The target is MraZ, a transcriptional regulator from Actinomycetes. The binder is a helical miniprotein of 86 residues.

Target sequence: MATLLGTYTPKLDEKGRLILPAKFAEDFEHGIVLTRGQDRCLYVYSAAEFDAVHQRMRASATGNNKQTRDFMRLLLSAAHAETPDRQRRVTVPAALRGYAGLERELVVIGAGNHAEIWDAEAWNDYVSSTEDDFATAAGEVIPDLF

Starting binder sequence: GFDDEDALIEARDRLQFARLFARFAEGTPEAEEVRSGVRQMQAAFARGDSEEFRRLYREVRRMYYRFRHEYPHRVDFFFLHQLQHQ

This is the structural model for those sequences.
């Protein structure tokens, strides 16, 4: 599993499809799972990585950890599995488009072991809301380290 | 308008998000502005004004991103409840 990095700006077509970045092709060509993300985005896992995530969640749901079991059940029940076509197109179901507020302009980012699909305006609003926090933390840490 | 099933599904999910956000904003200075956004979104939905509905949703979503930085603990619980209210 390569580390997924970078920012890409695909468009969503009228049928709810987008083309995944070519740099992610090797990781996603054998199947993906779309899930609801914490910040009203979508997470994109390879099928293999989603299996690993699922197994880690099962291991942490020991005994009577109802909250973890409920979270896992709800996440899995809304998850969408598919295999990208030869042009790397994937279809985002209407429920997931609604969850993430997707319009025509999208942002896809690499986020390590998964990718994320954002509405472009949502991504810009999210980034704007976090830039002050990052700049504050950077000023406290980065100048001292360099 | 909201003239096909996908558009209705998308709009109802966005309304559900906004209503849940208003619940989690209770007791904060932001609460009334969020509630006002929810009322306006519902009114736009009821009259079929999809352009105004989208504009209001984006405003409420912007409030949410500001809220999440100010109240991160509430956001963790908010995410879990979003999964439960689909």
């Amino acid at each position: 599993m390569a580390t997924l990095l970078g920012t890409y700006t695909p468009k969503l077509d009228e049928k709810g499809r987008l083309i995944l970045p070519a740099k992610f092709a090797e990781d996603f060509e054998h199947g993906i799972v779309l899930t609801r993300g914490q910040d009203r985005c979508l997470y994109v896992y390879s099928a293999a990585e989603f299996d690993a995530v699922h197994q880690r969640m099962r291991a942490s749901a020991t005994g009577n950890n109802k909250q973890t079991r409920d979270f896992m059940r709800l996440l899995l029940s809304a998850a969408h599995a598919e295999t990208p076509d030869r042009q790397r197109r994937v279809t985002v179901p209407a429920a997931l488009r609604g969850y993430a507020g997707l319009e025509r302009e999208l942002v896809v980012i690499g986020a390590g072991n998964h990718a994320e699909i954002w509405d472009a305006e949502a991504w810009n609003d999210y980034v704007s809301s976090t830039e002050d926090d990052f700049a504050t933390a950077a000023g406290e840490v980065i100048p001292d380290l360099f | 308008g909201f003239d096909d099933e996908d558009a209705l599904i998308e709009a109802r999910d966005r309304l559900q998000f906004a209503r849940l956000f208003a619940r989690f904003a209770e007791g904060t200075p932001e609460a009334e502005e969020v509630r006002s956004g929810v009322r306006q979104m519902q009114a736009a939905f009821a009259r079929g004004d999809s352009e105004e509905f989208r504009r209001l949703y984006r405003e409420v979503r912007r409030m949410y991103y500001r809220f999440r930085h100010e109240y991160p603990h509430r956001v963790d619980f908010f995410f879990l409840h979003q999964l439960q209210h689909q």

The site on the target includes a polar stretch from Arg36 to Arg40, a hydrophobic patch around Phe71 and Leu74, a helix and loop from Ala94 to Glu103, and an acid-rich surface from Trp118 to Asp133. All structures and outcomes here are computed predictions, with nothing measured in a lab. Each candidate is made from the running best, initially the starting binder, and compared with it.

Q: Is the R61D/H69S candidate predicted to bind more strongly than the running best?

A: No, far more weakly, and it is dropped. Binder Arg61 forms a salt bridge with target Asp119, and binder His69 hydrogen-bonds to target Asp133. After the swaps, the binder cannot be placed reliably. An aspartate facing this acidic surface is plausibly repelled, though the short serine may share the blame.

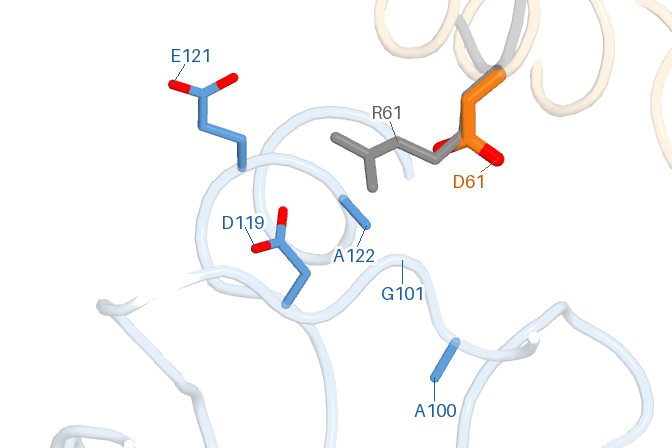
R61D is overlaid on the earlier design's pose near target Asp119, Glu121 and Ala122, with the old side chain gray, the new one orange and target residues blue. The close-ups each come from a single predicted structure, whose polar contacts are dashed; the description keeps to bonds found in a majority of the models.

Q: If R54T/R61F were made, would predicted binding suffer?

A: Yes, severely, so both arginines stay. Binder Arg54 and Arg61 pair with target Glu103 and Asp119 respectively, while the candidate has no dependable binding mode. Threonine and phenylalanine cannot form salt bridges, so lost charge pairing is a likely cause, though neither swap is tested alone.

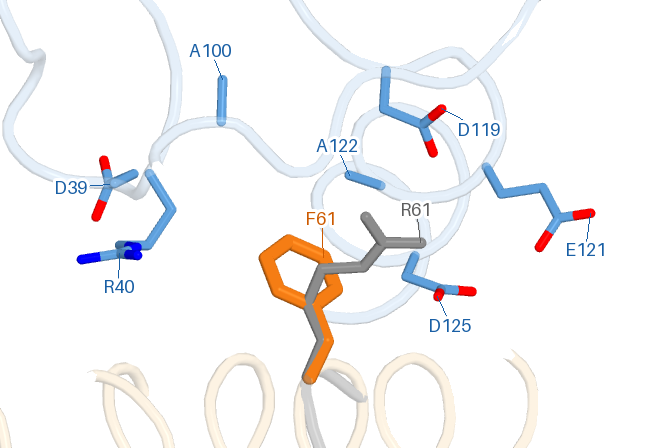
R61F is overlaid on the earlier design's pose near target Asp119, Ala122 and Asp125.

Q: What is the impact of D76E on modelled binding strength?

A: It increases, and this candidate becomes the running best. Binder Asp76, on helix 4, hydrogen-bonds to target Gln38, whereas the longer glutamate makes no lasting contact with the target. The contacts do not explain the gain.

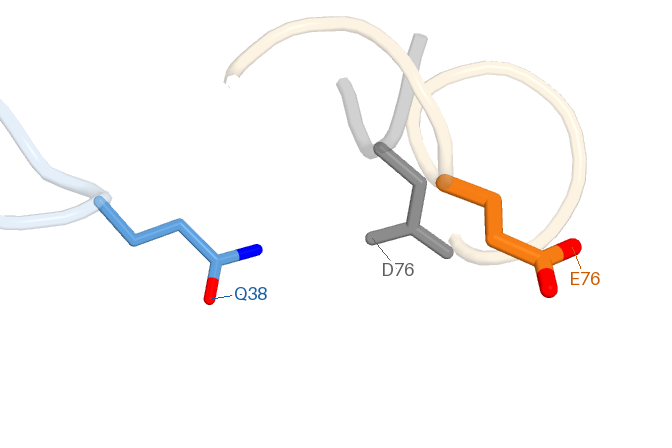
D76E is shown beside target Gln38.

Q: If we make F17I, do we lose predicted affinity?

A: Yes, it falls steeply, and the swap is discarded. Binder Phe17, on helix 1, lies against target Arg40, and with isoleucine the complex becomes uncertain. A flat ring can stack on an arginine, which a branched aliphatic chain probably imitates poorly.

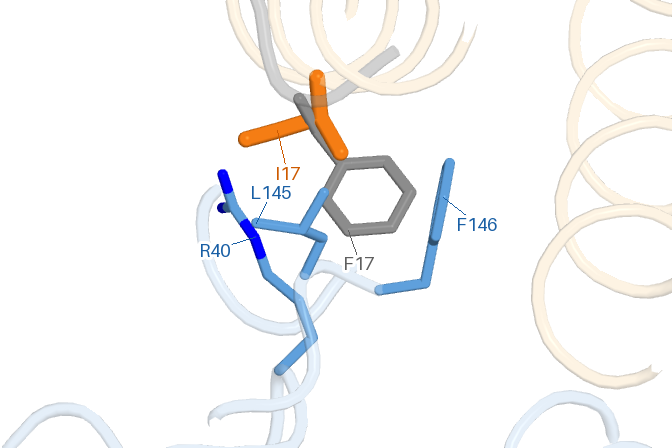
F17I is shown with target Arg40, Leu145 and Phe146.

Q: Could you tell me whether Q82M improves the expected affinity?

A: No, it drops, and the running best stands. Binder Gln82, on helix 4, touches target Arg40 and Tyr99 and hydrogen-bonds to the arginine. Methionine still touches the arginine but loses the bond and the tyrosine contact. Binder Arg58 and Phe79 also lose packing against target Glu121 and Arg36 respectively. Target Arg40 seems to prefer an oxygen partner here.

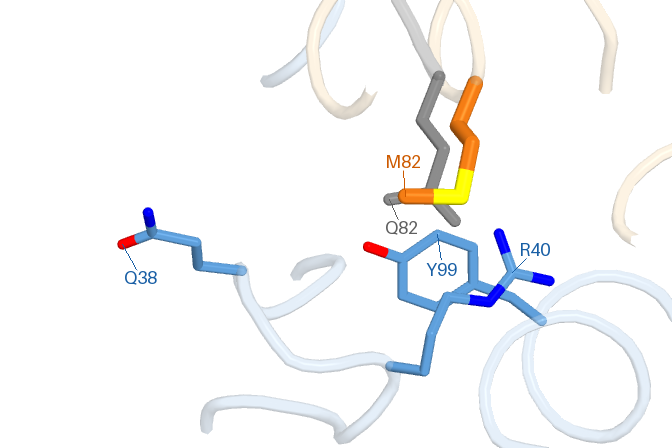
Q82M is shown with target Gln38, Arg40 and Tyr99.

Q: How does Y65F/R68N affect the computed favourability of binding?

A: It goes down, and neither swap is kept. Without its hydroxyl, binder residue 65 still rests on target Trp118, Asp125 and Tyr126, but no longer hydrogen-bonds to the backbone of target Asp39. Binder residue 68 trades a salt bridge with that aspartate for a hydrogen bond. Binder His69 also lets go of target Asp133, while binder Tyr64 and Val75 pick up target Gln38. A looser hold on target Asp39, through either swap, may explain the decline.

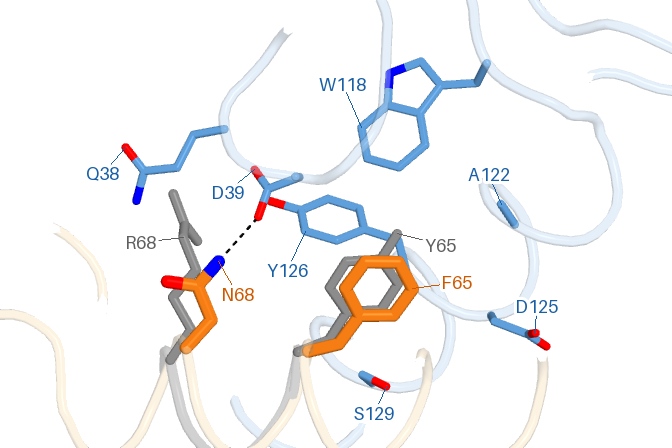
Y65F/R68N is shown with target Asp39, Trp118, Asp125 and Tyr126.

Q: Is E10K/R54K a stronger binder than the running best in the prediction?

A: No, weaker, so it is set aside. Binder Glu10 only grazes target Gly98 and Gly101, whereas Lys10 bonds to the backbone of target Leu102 and pairs with target Glu103. However, binder residue 54 gives up its own salt bridge to that glutamate. Other contacts appear elsewhere, but binder Tyr65 loses its bond to target Asp39. The new charge pair may merely replace the old one while disturbing the surrounding fit.

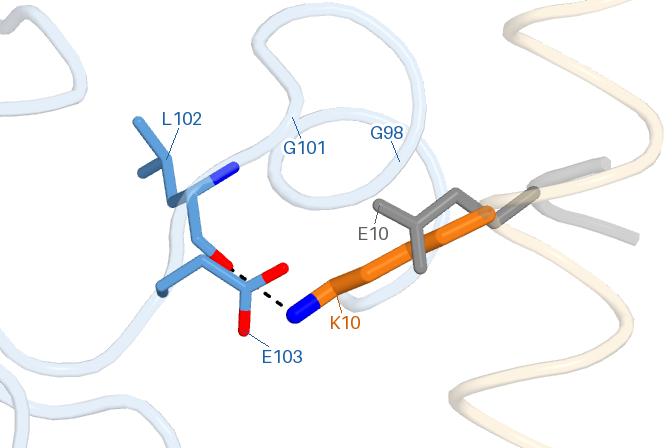
E10K is shown with target Gly98, Gly101, Leu102 and Glu103.

Q: Would modelled binding suffer with R58N?

A: Yes, it would, and the arginine stays. Binder Arg58, on helix 3, leans on target Glu121 and forms a salt bridge with it. Asparagine manages only a hydrogen bond, although binder His69 gains contact with target Thr130. A long, positive side chain appears to suit this acidic spot better than a short, neutral one.

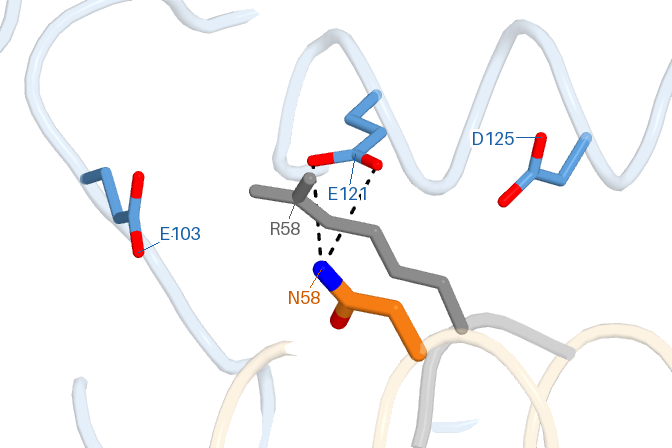
R58N is shown with target Glu103, Glu121 and Asp125.

Q: What does F17Y do to predicted binding strength?

A: It decreases sharply, and phenylalanine is retained. Binder Phe17 sits against target Arg40, but the tyrosine version finds no convincing placement. Since isoleucine also fares badly, neither hydrophobicity nor a ring alone seems sufficient. The added hydroxyl may lack room or a bonding partner.

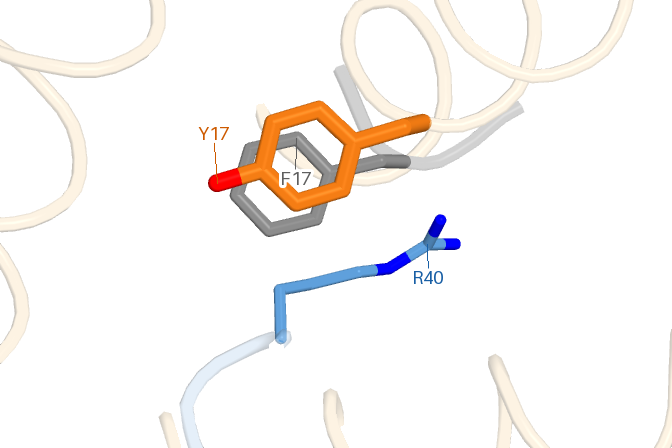
F17Y is shown beside target Arg40.

Q: Do we lose computed affinity by making R68F?

A: Yes, a great deal, so the running best is unchanged. Binder Arg68 forms a salt bridge with target Asp39, and with phenylalanine no trustworthy complex emerges. The ring offers a carboxylate neither a positive charge nor a hydrogen bond, which may be why the earlier candidate with asparagine here loses less.

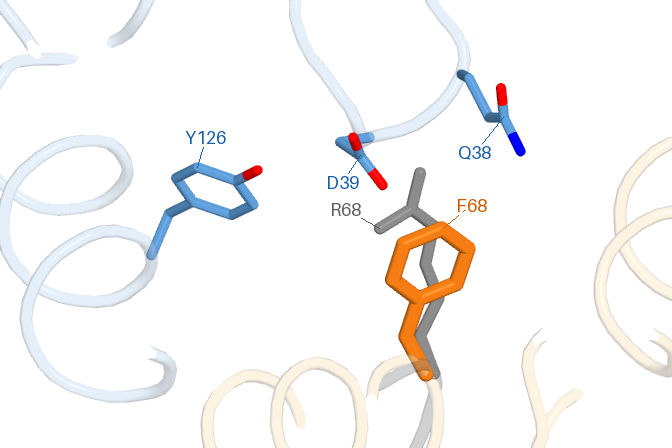
R68F is overlaid on the earlier design's pose near target Gln38, Asp39 and Tyr126.

Q: Could you say whether F79Y improves predicted affinity?

A: Yes, it improves, and the swap joins D76E in the running best. Binder Phe79, on helix 4, nestles against target Arg36, Gly37, Gln38 and Phe71. Tyrosine keeps all of this and adds a hydrogen bond to the backbone of target Arg36. The gain probably comes from satisfying a backbone group at no cost in packing.

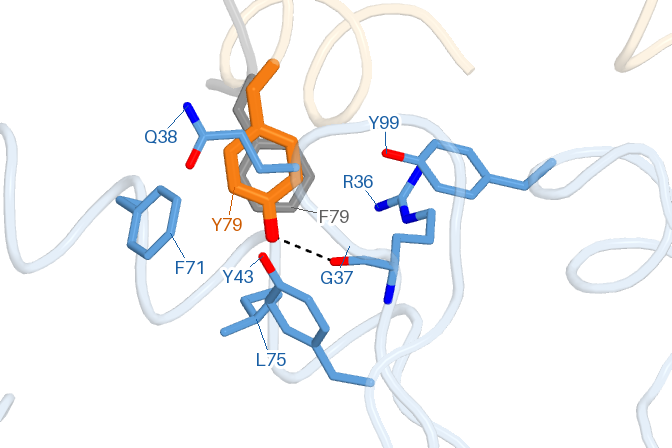
F79Y is shown with target Arg36, Gly37, Gln38 and Phe71.

Q: How is the modelled favourability of binding affected by D13R?

A: It goes far down, and the swap is rejected. Binder Asp13, on helix 1, pairs with target Arg40, touches target Gly98 and Tyr99, and bonds to that tyrosine's backbone. With arginine, the binder's position is unresolved. A bulky positive group beside target Arg40 plausibly brings both repulsion and crowding.

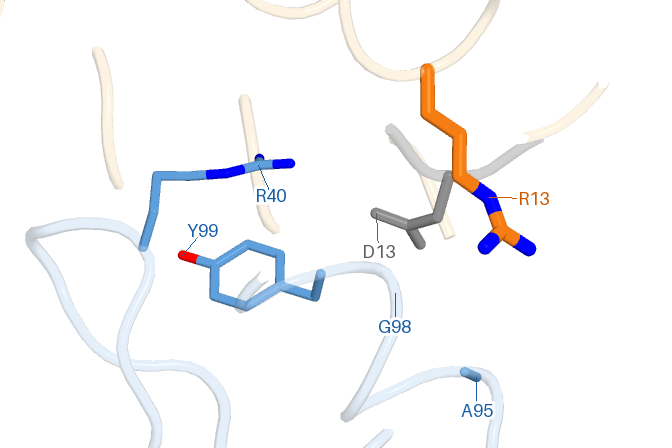
D13R is shown with target Arg40, Ala95, Gly98 and Tyr99.

Q: Is Y65Q/L83V expected to bind more strongly than the running best?

A: No, much more weakly, and it goes no further. Binder Tyr65 covers target Trp118, Ala122, Asp125 and Tyr126 and bonds to target Asp39, while binder Leu83 meets target Arg36, Phe71 and Leu74. The candidate gives no reliable arrangement to inspect. Both replacements are smaller and may leave surfaces uncovered, but their effects cannot be separated.

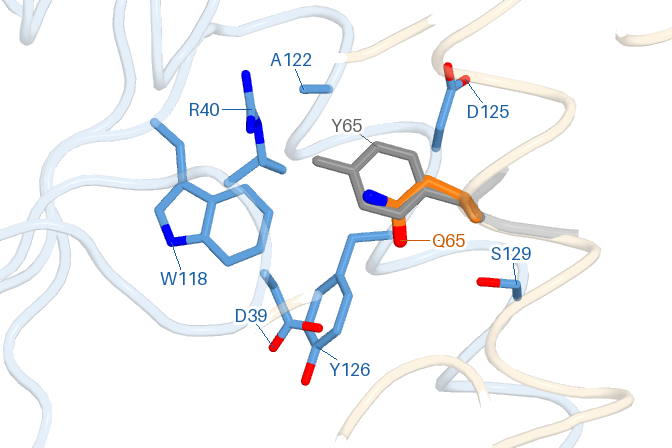
Y65Q is shown with target Asp39, Trp118, Ala122, Asp125 and Tyr126.

Q: If D13V/Q82D were made, would computed binding suffer?

A: No, it would actually improve, and both swaps are carried forward. Binder Val13 stays against target Gly98 and Tyr99 but gives up the backbone hydrogen bond and the salt bridge to target Arg40. Binder Asp82 now forms a salt bridge with that arginine, where glutamine offers a hydrogen bond. In effect, the arginine's acidic partner moves from helix 1 to helix 4, which may free position 13 for nonpolar packing. Neither swap can be credited alone.

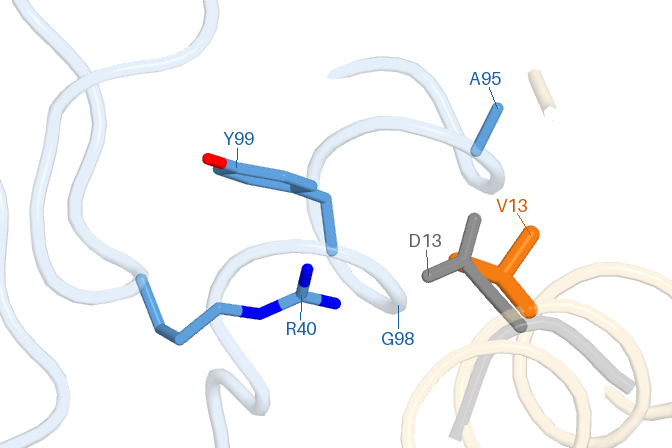
D13V is shown with target Arg40, Ala95, Gly98 and Tyr99.

Q: What impact does R55A have on predicted binding strength?

A: It is essentially unaffected, and the swap is not adopted. Neither arginine nor alanine at binder position 55 engages the target consistently. Positive charge on helix 3 seems to count mainly where it reaches a partner.

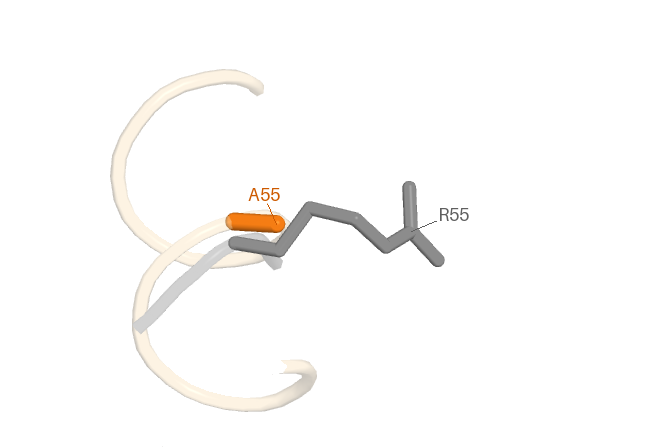
R55A is shown with no target residue close enough to draw.

Q: If we make Y79A/D82Y, is affinity expected to fall?

A: Yes, it falls, and the candidate is dropped. Alanine at binder position 79 loses the ring's packing and its bond to target Arg36. Binder Tyr82 touches target Arg40 and Tyr99 but lacks the aspartate's salt bridge. Nearby, binder Leu80 leaves target Phe71, and binder Leu83 loses its backbone bond to target Arg36. Either swap could be loosening helix 4.

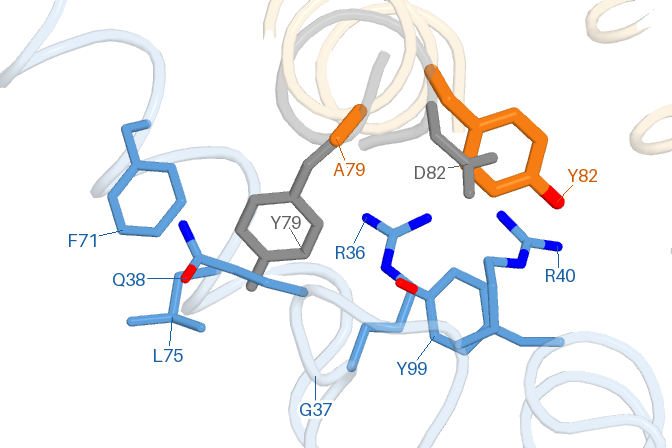
Y79A/D82Y is shown with target Arg36, Gln38, Arg40, Phe71 and Tyr99.

The best design overall carries D13V/D76E/F79Y/Q82D. It is predicted to bind far better than the start, and its interface is modelled with confidence.

Final binder sequence: GFDDEDALIEARVRLQFARLFARFAEGTPEAEEVRSGVRQMQAAFARGDSEEFRRLYREVRRMYYRFRHEYPHRVEFFYLHDLQHQ

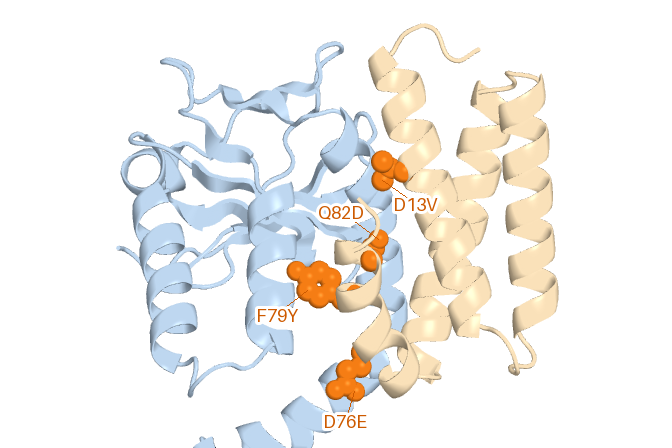
The whole final complex is shown with the target pale blue, the binder pale orange and the side chains that differ from the start as orange spheres.

The predictions favor a binder that meets the target's acids with positive side chains along helix 3: binder Arg58 at target Glu121, binder Arg68 at target Asp39 and, judging from paired swaps, binder Arg61 at target Asp119. Paired swaps also support tyrosine at binder position 65, where it combines broad packing with a bond to the target's backbone.

Around target Arg40, they favor phenylalanine at binder position 17 and an acidic partner, best supplied by binder Asp82 in combination with Val13. On helix 4, they favor binder Tyr79 against the backbone of target Arg36, with binder Leu80 and Leu83 covering the hydrophobic patch, though neither leucine is tested alone. Binder Glu76 is preferred for reasons the contacts do not reveal.

They disfavor replacing the arginines that reach the target, placing like charges face to face, putting isoleucine or tyrosine at binder position 17, and combinations that strip the ring from binder position 65 or 79.